The target is the molybdopterin synthase sulfur carrier subunit from Paracoccaceae, or possibly one domain of it.

Target sequence: MVEINLWSGLRRLAGDQVVIPVTGSTVRAILDALVAAHPALAPVIKAGVSVSVNGEIVTDLNAPVAETDEVYLIQRIKGG

Starting antibody Fv, with its heavy (H:) and light (L:) chains each numbered sequentially: VH: QVQLQESGPGLVEPSGTLSLTCAVSGGSISSDSGWTWVRQTPGTGLEWIGEIHLKVGTFYNPSLKSRVTISVDKSKNQFSLKLSSVIAADTAAYYCARHDFYDGGFDYWGQGTLVTVSS VL: DIQMTQSPSSLSASVGDRVSITCRASQNIDGIVNWYQQKPGKAPKLLINADGNLASGVPSRVSGSGSGTDFTLTISSLQSEDFATYYCQQGYVIPLTFGQGTKVEIK

All structures and binding effects described here are computed predictions, not measurements.

The first mutant combines H:V56G and L:I94L, and it likely binds far more loosely than the starting design. In that design, H:V56 in CDR-H2 packs against Y72 and I74 on a target strand, and its backbone hydrogen-bonds to target S52. L:I94 in CDR-L3 rests on target W7 and R76 and pairs its backbone with Q75 and I77. The mutant cannot be placed reliably on the target, and either change could be responsible. Both are dropped.

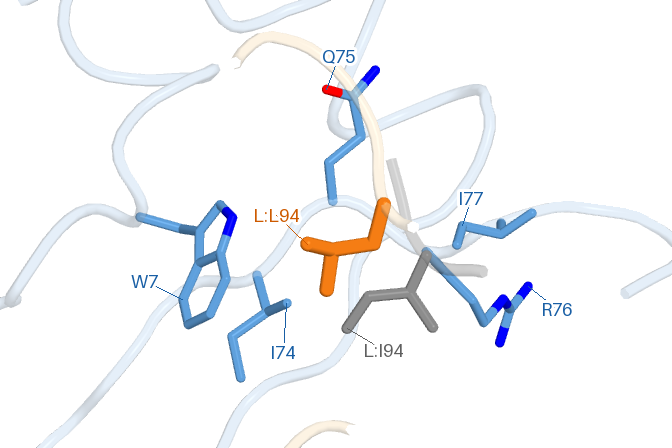
L:I94L near target W7, I74, Q75, R76 and I77, with the old side chain gray, the new one orange and the target's residues blue. Here and below, any dashes link polar atoms that lie close in one sampled model; the description keeps to bonds found in a majority of the models.

The binder bearing H:V56L and H:Y102F is predicted to underperform the starting design by a wide margin. Leucine lengthens the side chain facing target Y72 and I74, while phenylalanine removes the hydroxyl from a CDR-H3 ring that lies on target V18. Even these conservative changes leave the binding pose uncertain.

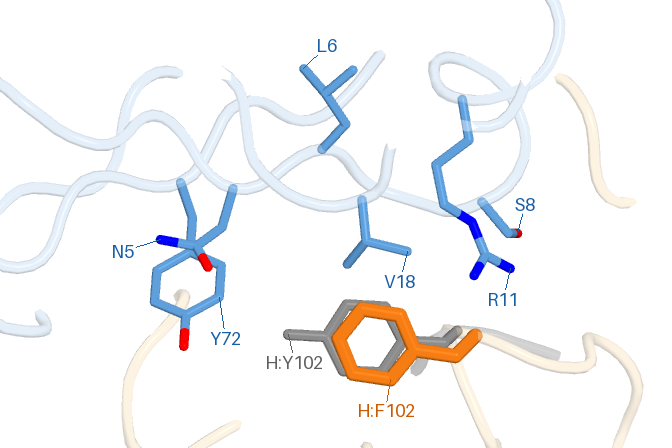
H:Y102F near target N5, L6, R11 and V18.

Our model estimates that H:V56L with L:D51W greatly diminishes binding. L:D51 in CDR-L2 forms salt bridges with R11 and R12 on a target helix, which a bulky, neutral tryptophan cannot replace. No dependable pose emerges, so the two effects cannot be separated.

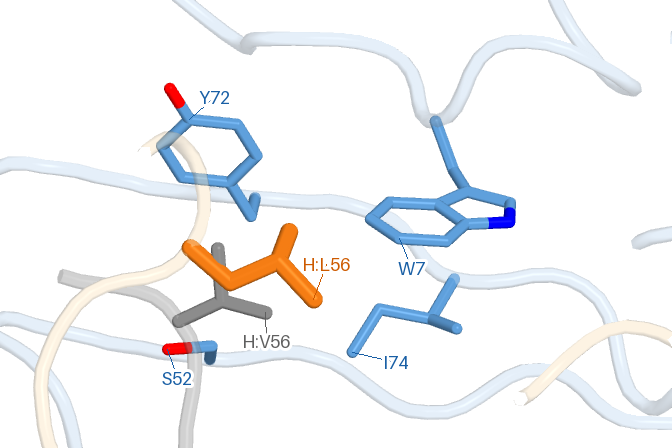
H:V56L near target W7, S52, Y72 and I74.

With H:D32S and H:V56K, the binder is likely much looser than the starting design. H:D32 in CDR-H1 only grazes target Y72, whereas the lysine brings a long, charged side chain to a hydrophobic contact. That mismatch is a plausible cause, although the mutant's position on the target is unresolved.

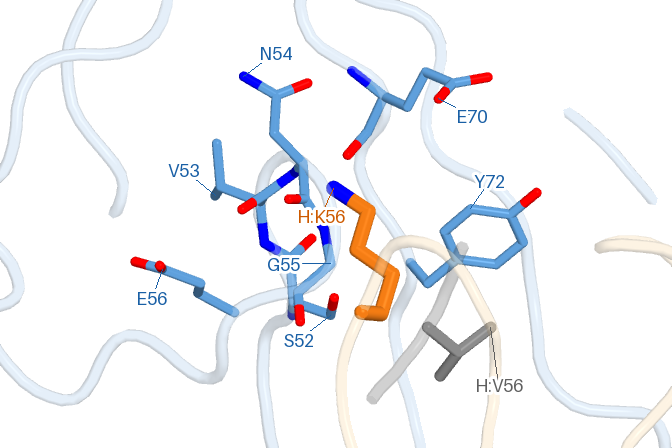
H:V56K, laid onto the earlier design's pose, near target S52, G55, E70 and Y72.

The binder bearing H:V56G alone is predicted to fall far short of the starting design. Glycine removes the side chain that covers target Y72 and I74, and no convincing pose remains. This change is enough to account for the first mutant's result. Since every replacement has come with a large loss, the site probably favors valine's compact, branched shape, which also restrains the backbone.

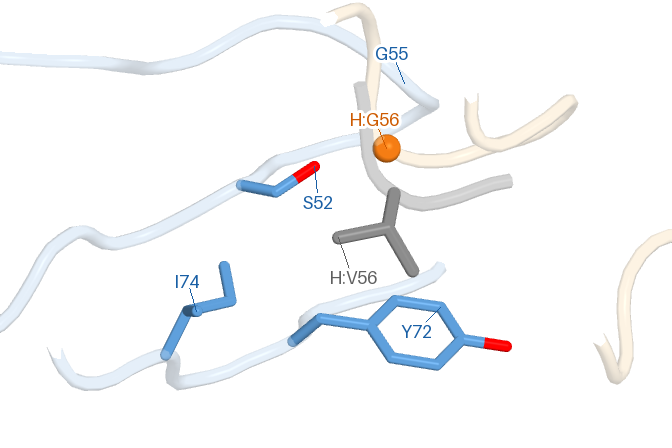
H:V56G, laid onto the earlier design's pose, near target S52, G55, Y72 and I74.

Our model estimates that L:D51N diminishes binding. Asparagine keeps aspartate's size but lacks the charge for salt bridges with target R11 and R12. The pose is uncertain, but this result and the tryptophan mutant both fit a need for negative charge here. The starting design remains the best so far.

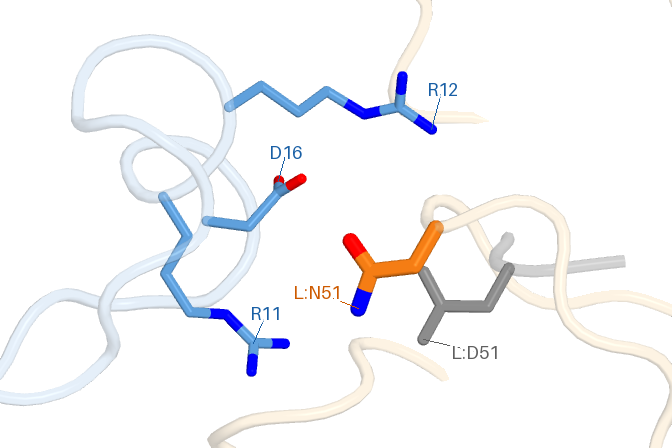
L:D51N near target R11, R12 and D16.

With L:I94M, the binder is likely far tighter than the starting design. Methionine keeps the packing on target W7 and R76 and the backbone hydrogen bonds with Q75 and I77, and it also reaches I74. A flexible side chain without a branch next to the backbone may fill this hydrophobic site more easily. Framework residue H:P62 also gains contact with target G79. This mutant becomes the best design so far.

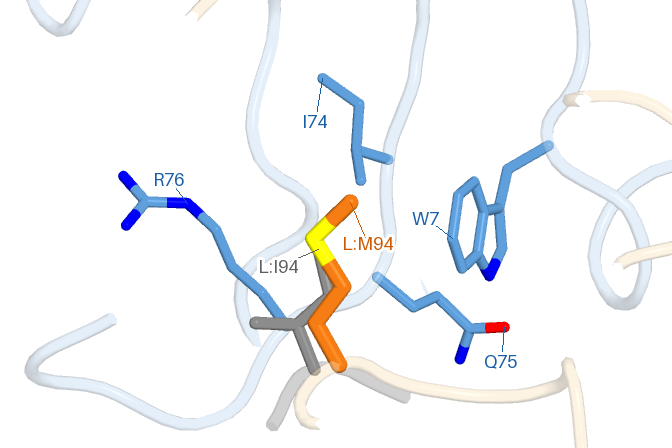
L:I94M near target W7, I74, Q75 and R76.

The binder bearing H:D103R and L:M94L is predicted to outperform the methionine design. Leucine packs on target Q75 and I77, its backbone pairing shifts to R76 and K78, and L:A50 gains contact with target S8. In CDR-H3, an aspartate that only brushes target S8 and R11 becomes an arginine close to R11. Like charges should repel, so the contacts do not readily explain the gain, and neither mutation can take the credit alone. Both are carried forward.

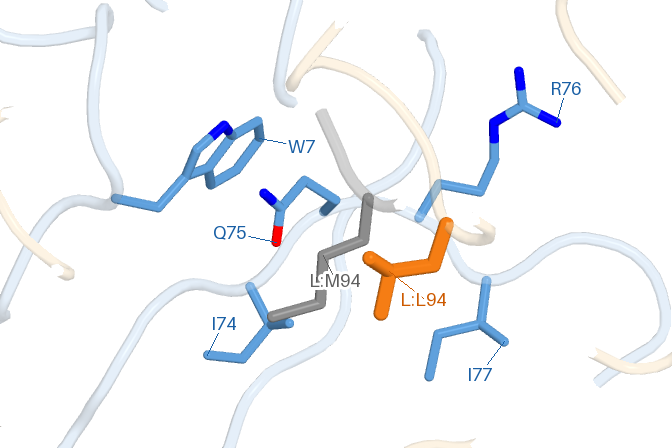
L:M94L near target W7, I74, Q75, R76 and I77.

Our model estimates that H:G105Y with L:I32E boosts binding. In CDR-L1, an isoleucine lying on target W7 and G9 gives way to a glutamate that touches S8 and forms salt bridges with R11 and R12. H:H99 gains packing on target W7, although L:A50 and L:D51 lose some packing on the helix. Charge pairing is an attractive explanation, but H:Y105, which makes no lasting target contact, could act indirectly. Both mutations join the best design so far.

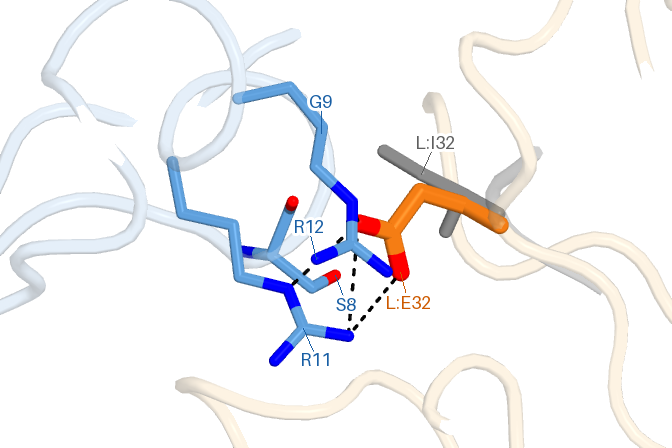
L:I32E near target S8, G9, R11 and R12, with the old binder laid onto the new pose.

With L:Y92E and L:L94F, the binder is likely much looser than the best design so far. In that design, L:L94 is modelled against target W7, I74 and R76, with its backbone paired to Q75 and I77. Phenylalanine holds only Q75, perhaps because a rigid ring fits poorly where aliphatic chains are accepted. Glutamate loses the tyrosine's packing and hydrogen bond with target Q75, and H:H99 comes off W7. Neither mutation is kept.

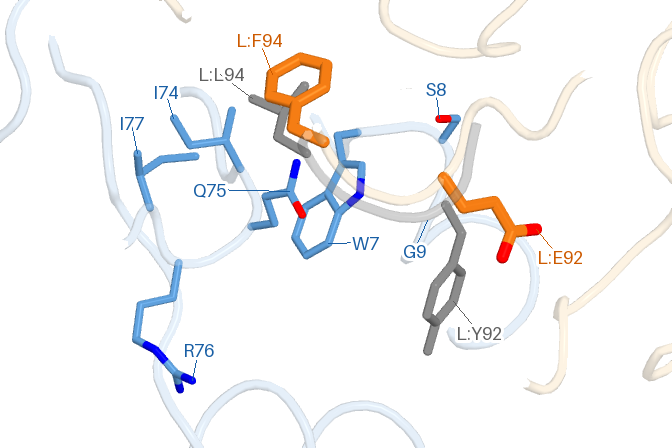
L:L94F and L:Y92E near target W7, G9, I74, Q75, R76 and I77.

The binder bearing H:F59W is predicted to perform like the best design so far. The larger CDR-H2 ring still covers target I57, I74 and R76 and extends to S50, while H:Y102 picks up target V19. There seems to be room for tryptophan but little reward for the added surface, and phenylalanine stays.

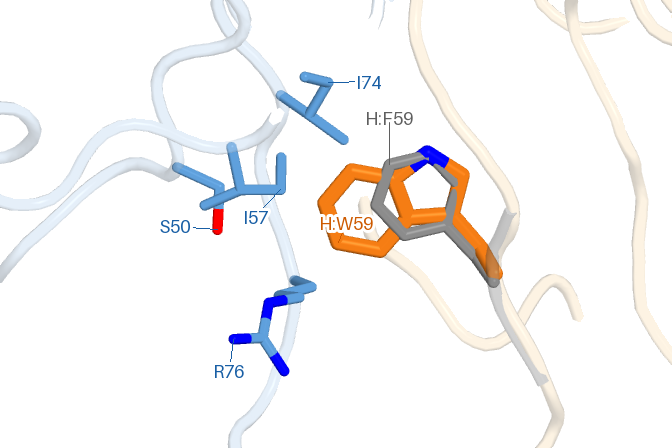
H:F59W near target S50, I57, I74 and R76.

Our model estimates that H:Y102H with L:V93A leaves binding about the same. Like the tyrosine in the best design so far, histidine hydrogen-bonds to target N5 and packs on N5 and V18, and it adds a hydrogen bond to the L6 backbone. Alanine keeps target Q75 and I77 but loses R76, while L:I2 gains contact with I77. The changes may each be neutral or may offset one another, and neither is adopted.

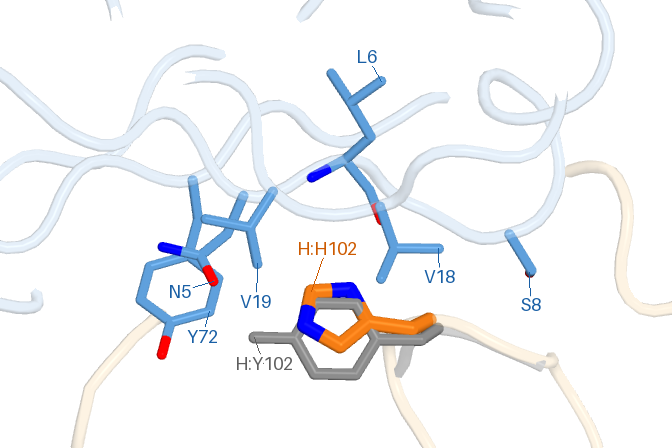
H:Y102H near target N5, L6, V18 and V19.

With L:D30I and L:Y92E, the binder is likely looser than the best design so far. Isoleucine in CDR-L1 extends the contact on target R12 to G9 and L13, but nearby L:E32 loses its salt bridges with R11 and R12. L:E92 again gives up target Q75. The added hydrophobic packing seems not to repay these losses, though the blame cannot be divided between the mutations.

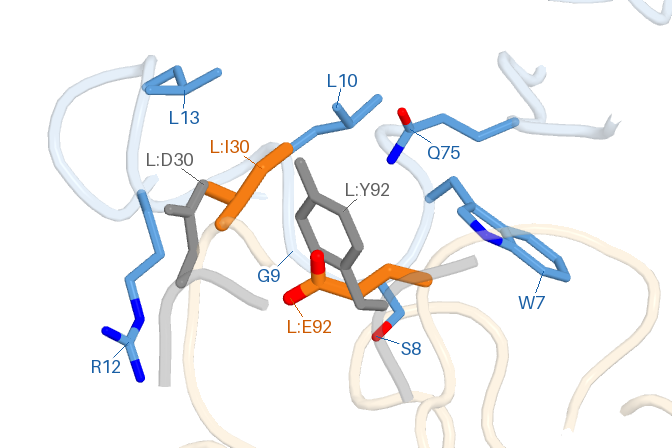
L:Y92E and L:D30I near target W7, G9, R12, L13 and Q75.

The binder bearing H:H53F and H:Y102H is predicted to match the best design so far. H:F53 in CDR-H2 stays peripheral, skimming target W7 instead of Y72, and H:D32 loses a hydrogen bond to Y72. H:H102 repeats its contacts with target N5, L6 and V18, which strengthens the case that either polar ring can serve here. The mutations are not carried forward.

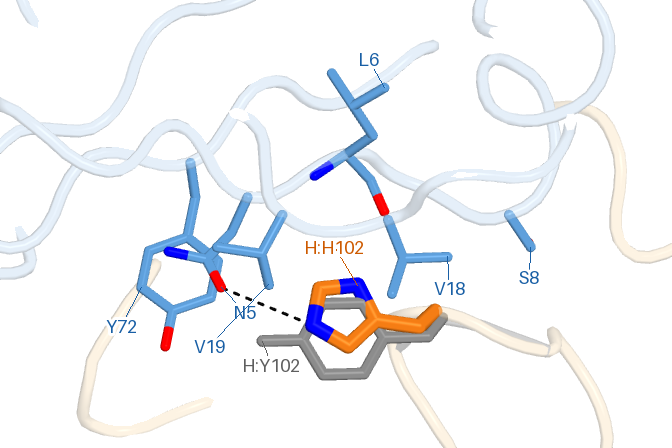
H:Y102H near target N5, L6, S8 and V18.

Our model estimates that H:K55P with H:G57Q sharply diminishes binding. H:K55 forms a salt bridge with target E70, packs on E70 and Y72, and pairs its backbone with G55. Proline has neither the charge nor a backbone NH. H:G57 makes only a glancing contact with target G55, but glycine may permit a turn that glutamine resists. With no trustworthy pose, distortion of CDR-H2 remains an inference.

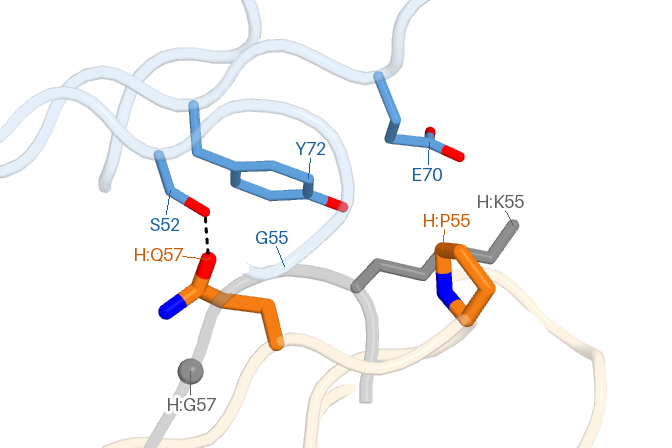
H:K55P and H:G57Q near target S52, G55, E70 and Y72.

With H:Y102V and H:G104R, the binder is likely far looser than the best design so far. Valine keeps target V18 and gains R11 and a backbone hydrogen bond with S8, but it loses N5. Arginine, replacing a glycine at the edge of target S8, lands on W7. Meanwhile H:H99 loses target W7 and H:F101 loses N5, suggesting that the pair rearranges CDR-H3 at the expense of established contacts.

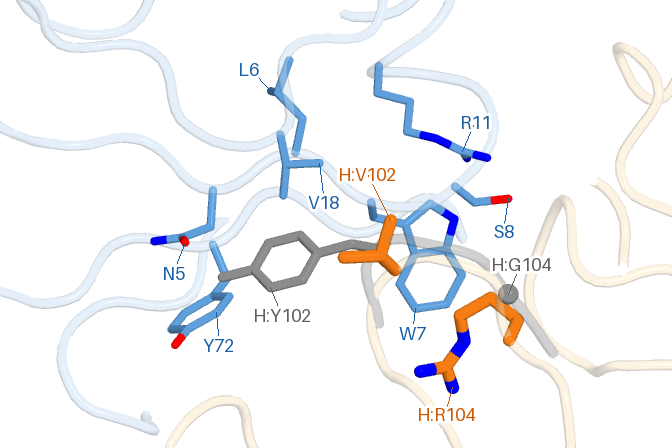
H:Y102V and H:G104R near target N5, W7, S8, R11 and V18.

The binder bearing H:Y102D is predicted to do far worse than the best design so far. Aspartate makes a backbone hydrogen bond to target R11 but gives up N5 and V18, and H:F101 also loses N5. Polarity alone therefore seems insufficient. Tyrosine and histidine offer both a flat packing surface and a hydrogen-bonding group, whereas phenylalanine, valine and aspartate each lack at least one of these features.

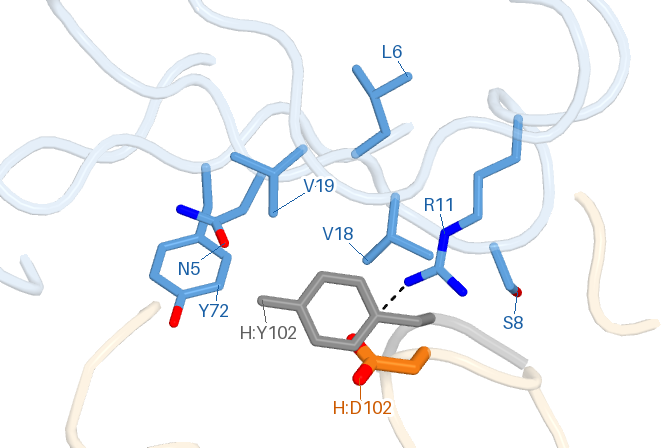
H:Y102D near target N5, L6, R11 and V18.

The best design overall differs from the start by H:D103R, H:G105Y, L:I32E and L:I94L. It is predicted to bind far better, and its interface is modelled with confidence.

Final sequence: VH: QVQLQESGPGLVEPSGTLSLTCAVSGGSISSDSGWTWVRQTPGTGLEWIGEIHLKVGTFYNPSLKSRVTISVDKSKNQFSLKLSSVIAADTAAYYCARHDFYRGYFDYWGQGTLVTVSS VL: DIQMTQSPSSLSASVGDRVSITCRASQNIDGEVNWYQQKPGKAPKLLINADGNLASGVPSRVSGSGSGTDFTLTISSLQSEDFATYYCQQGYVLPLTFGQGTKVEIK

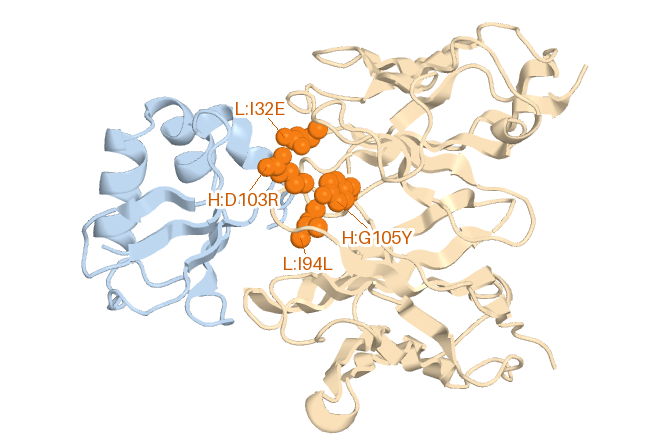
The whole final complex, with the target pale blue, the binder pale orange and the side chains that differ from the start shown as orange spheres.

The predictions favor a binder that covers the target's hydrophobic patch at W7, Y72 and I74 with well-fitted side chains. That means valine at H:56 and methionine or leucine at L:94, supported by H:H99, H:F101 and L:L96, which stay unchanged throughout. Phenylalanine or tryptophan suits H:59, and a polar ring, tyrosine or histidine, suits H:102 beside target N5 and V18.

Around this patch, the predictions favor acidic residues at L:51 and probably L:32 facing target R11 and R12, lysine at H:55 facing E70, and tyrosine at L:92 against Q75. The backbone hydrogen bonds from CDR-H2 and CDR-L3 appear worth preserving. H:R103 and H:Y105 are retained, but their individual value is unresolved.

The clearest changes to avoid, each predicted to weaken binding on its own, are glycine at H:56, loss of the charge at L:51 and aspartate at H:102. Larger residues at H:56, proline at H:55, glutamate at L:92, phenylalanine at L:94 and replacement of the glycines at H:57 or H:104 are also suspect, although that evidence comes only from paired mutations.